The starting design was a 68-residue helical minibinder, set against an HTH cro/C1-type domain-containing protein. The structures and binding effects described here came from computation, and none was measured.

Target: MDRAQLADFLRSRREALQPEDVGLTKGPRRRTQGLRREEVASLSDMSVDYYSRLEQSRGPQPSEQMLAAMARGLRLTAAERDHLFHLAGHQAPRRAISGEHVAPGLMRILDRLADTPAQVMTAMGETLVQTPAARALFGDETRFVGNARSVVYRWFTAPSARDVYPSTDHEKLSRAFAADARSFAAQQGPGSRAQRVVDALLAESPEFAEIWADHEINATHELEKRVQHPELGVMEVHCQFLIDPAQHQTLLVLTATPGTESHDRLQLLSVIGTQRLTSDA

Starting design: MTLEEALADMFKNFAVSAEQLSDFARFIVEKKGVDGPEFAEEYLNASDEEKEAMMSRIWDYWEEYEAQ

The binder met the target mainly through a loop and its fourth helix. In the loop, N13 and A15 formed backbone hydrogen bonds with target S63 and Q61. Binder F11, F14, W59 and W62 gathered around target P60, with F14 and W59 also reaching target Y50. Along helix 4, S56 hydrogen-bonded to target D49 and R53, D60 and E63 formed salt bridges with target R53 and R58, and E66 paired with target R3.

The first mutant, F39L, changed a helix 3 residue that had no lasting contact with the target. Predicted binding was essentially unchanged. Leucine also stayed clear of the interface, and the starting sequence remained the working design.

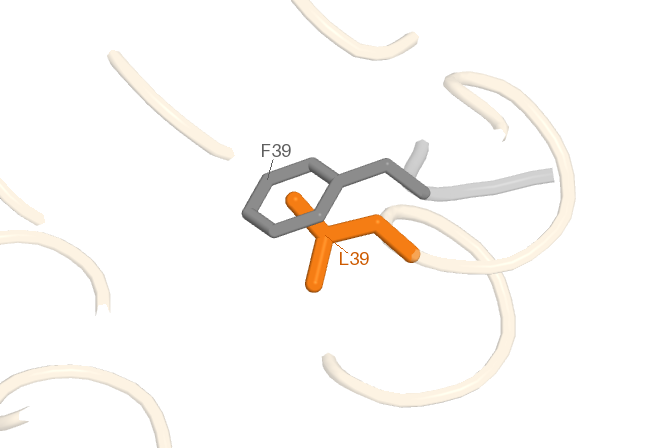
F39L, with no target residue near enough to draw; close-ups show the old side chain in gray, the new one in orange and target residues in blue. Only one of the repeated predictions is pictured each time, with dashes for its possible hydrogen bonds; the text goes by what most predictions agree on, which may be fewer bonds.

E63S replaced the helix 4 glutamate that paired with target R53 and R58, lay against R58 and hydrogen-bonded to the backbone of target G59. Predicted affinity decreased, and the mutation was dropped. Serine only grazed R58, probably because a short, neutral side chain could neither reach the arginines nor offset their charge.

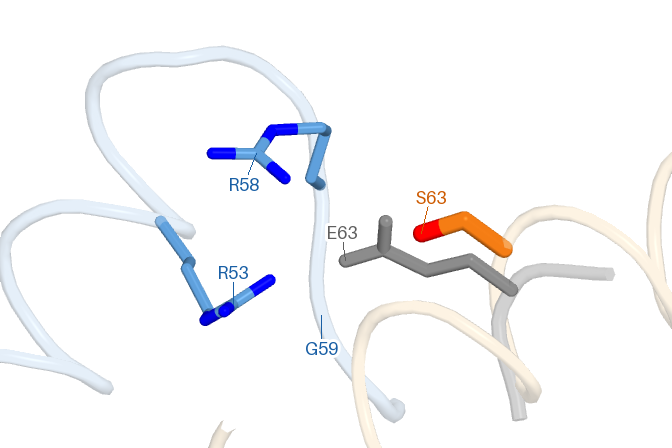
E63S beside target R53, R58 and G59.

M10L and W59F came together. M10, in helix 1, had no stable target contact, whereas W59 rested on target D49, Y50, R53 and P60. Predicted binding was stronger, and this became the working design. F59 kept Y50, R53 and P60 but left D49, as did the hydrogen bond from binder S56. The smaller ring may have fitted more comfortably, although L10, still away from the target, could have helped through the binder's own packing.

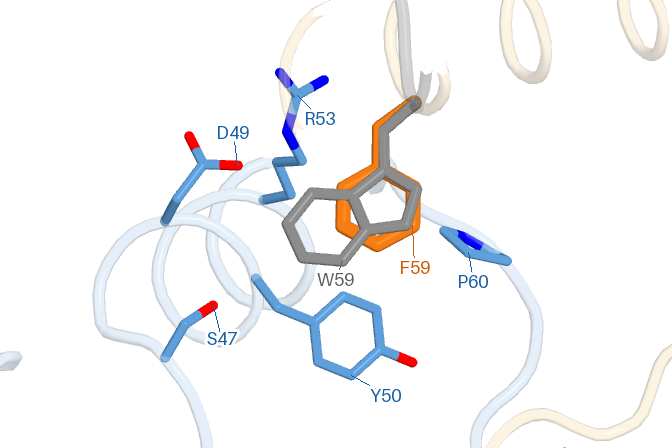
W59F among target S47, D49, Y50, R53 and P60.

The next mutant combined F11Y, at the helix 1 ring lying on target P60, with E66L, at the glutamate paired with target R3. Predicted binding weakened, so neither was kept. Y11 only brushed P60, and L66 scarcely reached R3. Leucine cannot form a salt bridge, but the looser proline contact could equally have been responsible.

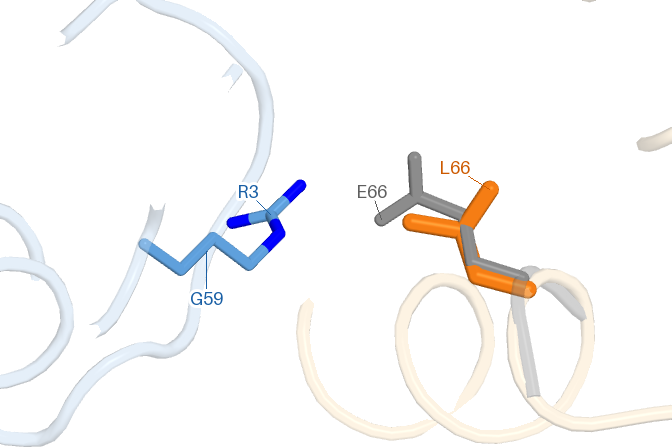
E66L near target R3 and G59.

F11L, F59V and D60N altered the ring on target P60, the ring on target Y50, R53 and P60, and the aspartate bridging target R53 and R58. Predicted affinity fell sharply, and the mutant was discarded. L11 lost P60, V59 lost Y50, and N60 managed only a hydrogen bond to R53. Binder S56 switched from R53 to D49, and N13 replaced F14 against target M66. Losing aromatic surface and charge together probably explained the drop, though their shares could not be separated.

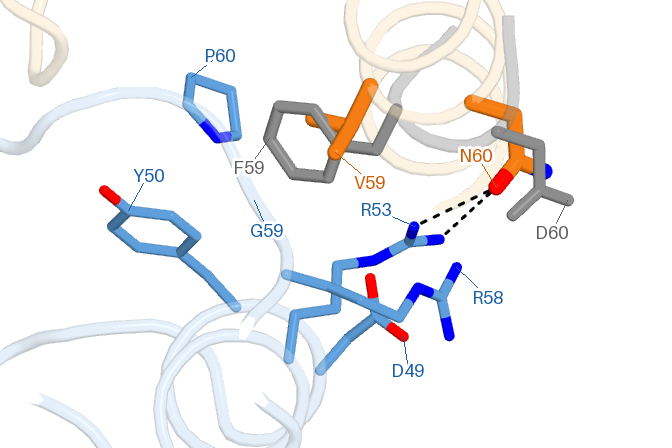
F59V and D60N with target D49, Y50, R53, R58, G59 and P60.

F14M changed the loop residue covering target Y50, P60 and M66, while E63Y changed the glutamate held by target R53 and R58. The pair bound more weakly in the prediction and was set aside. M14 kept Y50 and P60, binder N13 took over M66, and binder E52 gained a hydrogen bond to target S47. Y63 made only glancing contact with R58. Given the result with serine, the missing charge was a plausible cause.

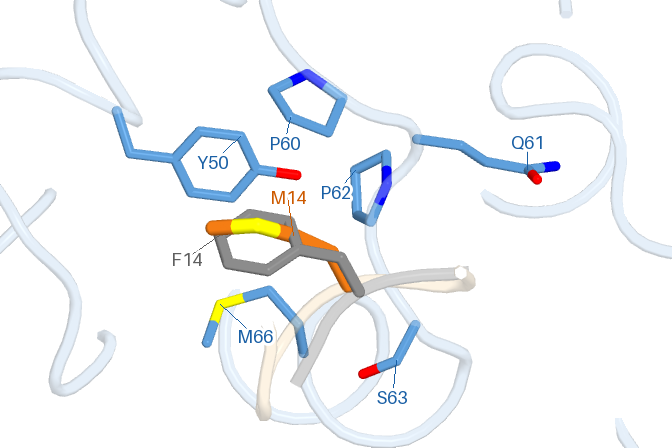
F14M next to target Y50, P60, Q61, P62, S63 and M66.

E63R put a positive charge in place of that same arginine-binding glutamate. Predicted binding was far weaker, and E63 stayed. The mutant could not be placed reliably on the target, so no new contacts could be assigned. Repulsion from target R53 and R58 was the likely reason.

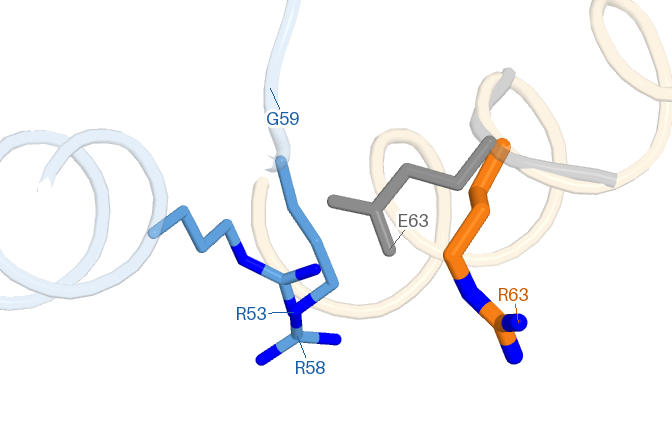
E63R with target R53, R58 and G59.

F11Y was then paired with F14L, changing phenylalanines that both touched target P60, with F14 also on Y50 and M66. A large decrease in predicted affinity followed, and both were rejected. Y11 still lay on P60, and L14 kept Y50 and P60 but lost M66. That modest change did not readily explain so large a drop.

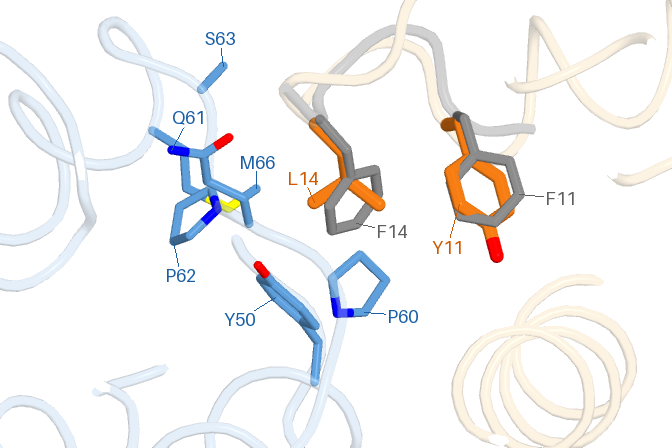
F14L and F11Y around target Y50, P60, Q61, P62, S63 and M66.

In another mutant, A15N replaced the loop alanine that lay against target Q61 and bonded to its backbone, and S56E replaced the serine hydrogen-bonded to target R53. Predicted binding was much weaker, leaving the working design as it was. N15 kept the backbone bond, added a hydrogen bond to Q61 and reached target H90. E56 retained only the backbone bond to R53 and pressed against the negatively charged target D49. Repulsion there may have outweighed the added contacts, if those helped at all.

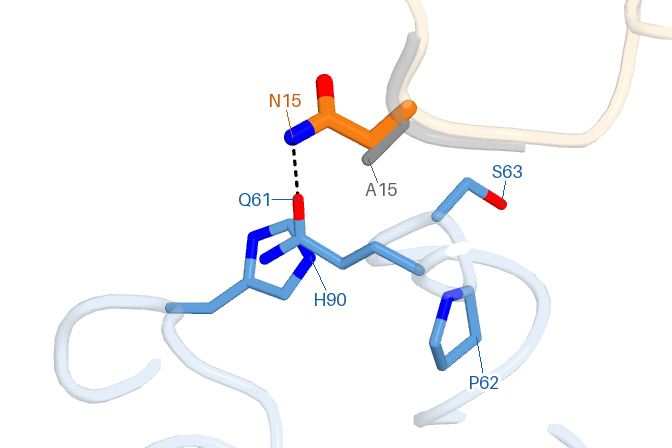
A15N beside target Q61, P62, S63 and H90.

A15L changed the alanine on target Q61 by itself. Predicted affinity decreased, so alanine was retained. Leucine preserved the Q61 contacts and extended to target H90, while binder N13 gained target M66. The contacts showed no obvious penalty, but a larger side chain may have crowded the loop where the backbones paired.

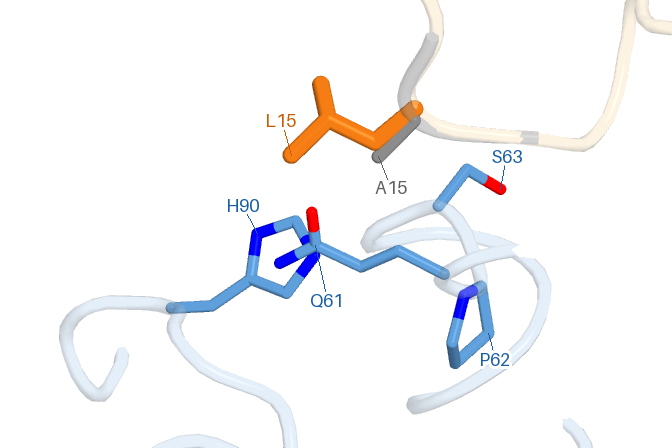
A15L beside target Q61, P62, S63 and H90.

M55Q exchanged a helix 4 methionine that had no persistent target contact. Predicted affinity increased, and the mutation joined M10L and W59F in the working design. Q55 lightly touched target S47, and binder S56 recovered its hydrogen bond to target D49. An amide probably suited this polar edge better than a hydrophobic side chain did.

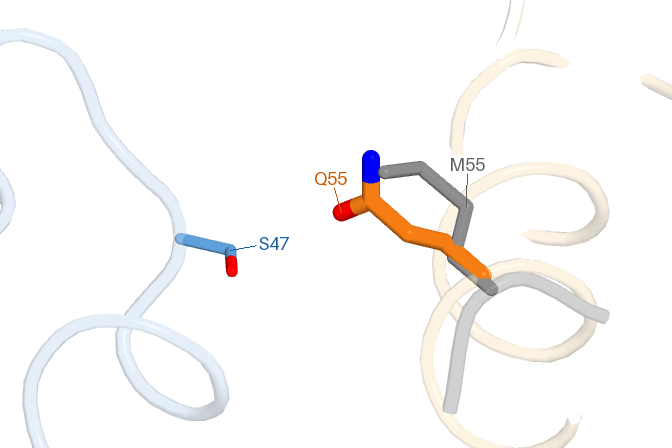
M55Q near target S47.

E5D, F14A and D48A were made together. E5 in helix 1 and D48 in helix 4 had no regular target contact, while F14 covered target Y50, P60 and M66. Predicted binding strengthened, and all three were carried forward. D5 and A48 stayed off the interface, and A14 only skimmed target Y50 and the stretch from P60 to S63. Binder N13 now lay on Y50 and M66, and E52 on target S47, although E63 lost some packing against target G59. Alanine may have let the loop settle with N13 filling in for the ring, which methionine and leucine had not fully allowed. The distant mutations could also have contributed.

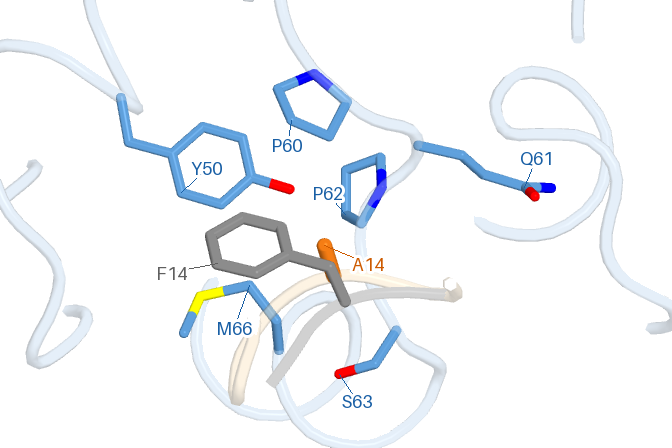
F14A with target Y50, P60, Q61, P62, S63 and M66.

A14G removed the methyl group that skimmed target Y50 and P60 to S63, and E63I replaced the glutamate paired with target R53 and R58. Predicted affinity dropped steeply, and neither was adopted. No dependable bound arrangement emerged. Isoleucine lacked the charge, like the earlier replacements for E63, and glycine may also have made the loop too flexible.

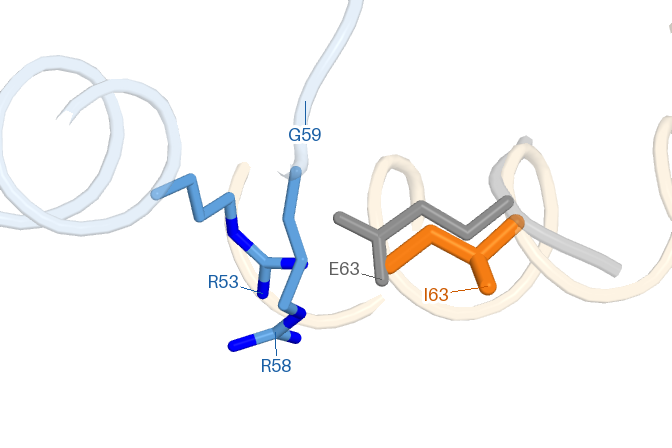
E63I, with the mutant laid onto the earlier design's pose, near target R53, R58 and G59.

A15V and F59I put branched side chains in place of the alanine on target Q61 and the ring on target Y50, R53 and P60. Binding was predicted to be far weaker, and the mutant was dropped. Both new residues kept the old partners, and binder A14 settled on P60, but N13 lost Y50 and S56 lost a hydrogen bond to R53. Isoleucine may have been a poor match for a surface suited to a flat ring, or valine may have strained the loop.

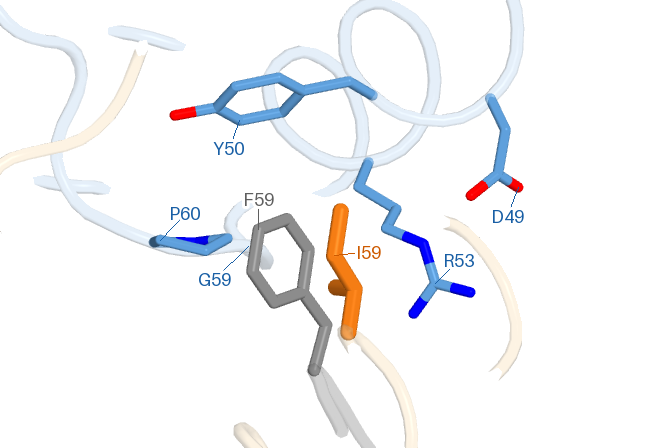
F59I among target D49, Y50, R53, G59 and P60.

F59A, on its own, removed the ring from target Y50, R53 and P60. Predicted binding weakened greatly, and F59 stayed. Alanine reached only R53, and binder E52 lost target S47, although A14 gained packing on P60. This suggested that the ring was a central anchor, consistent with the valine and isoleucine mutants.

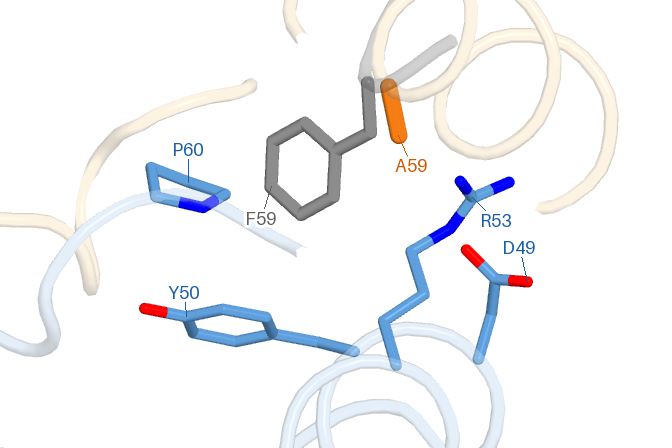
F59A among target D49, Y50, R53 and P60.

The best design overall carried E5D, M10L, F14A, D48A, M55Q and W59F. Its predicted binding was far stronger than that of the start, with a confidently modelled interface in which Q55 hydrogen-bonded to target S47.

Final design: MTLEDALADLFKNAAVSAEQLSDFARFIVEKKGVDGPEFAEEYLNASAEEKEAMQSRIFDYWEEYEAQ

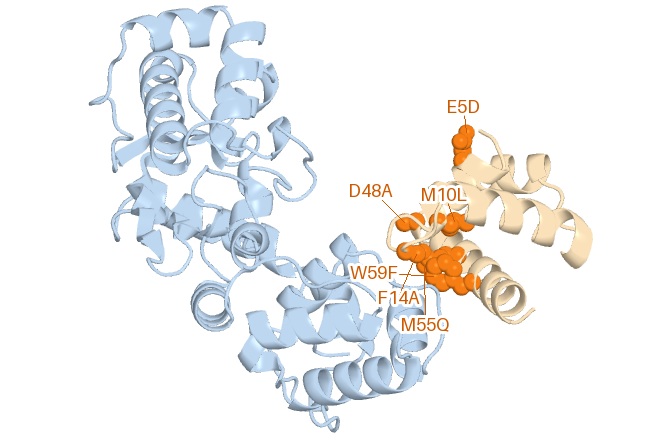
The whole final complex, with the target in pale blue, the binder in pale orange and side chains that differ from the start as orange spheres.

The predictions favored a binder that covered target Y50 and P60 with an aromatic ring at position 59, preferably phenylalanine, flanked on P60 by F11 and W62. They also favored negative charge facing target R53 and R58, most clearly glutamate at 63. The acids at 60 and at 66, the latter facing target R3, were supported only by combined mutations. In the loop, the preferred arrangement had alanines at 14 and 15, backbone bonds to target Q61 and S63, and N13 against Y50 and M66. Neutral polar side chains, Q55 and S56, suited the edge at target S47 and D49.

The changes to avoid, by these predictions, were a neutral or especially a positive residue at 63, a small or aliphatic one at 59, added bulk at 15 and, less certainly, tyrosine at 11 or an acid at 56 beside target D49.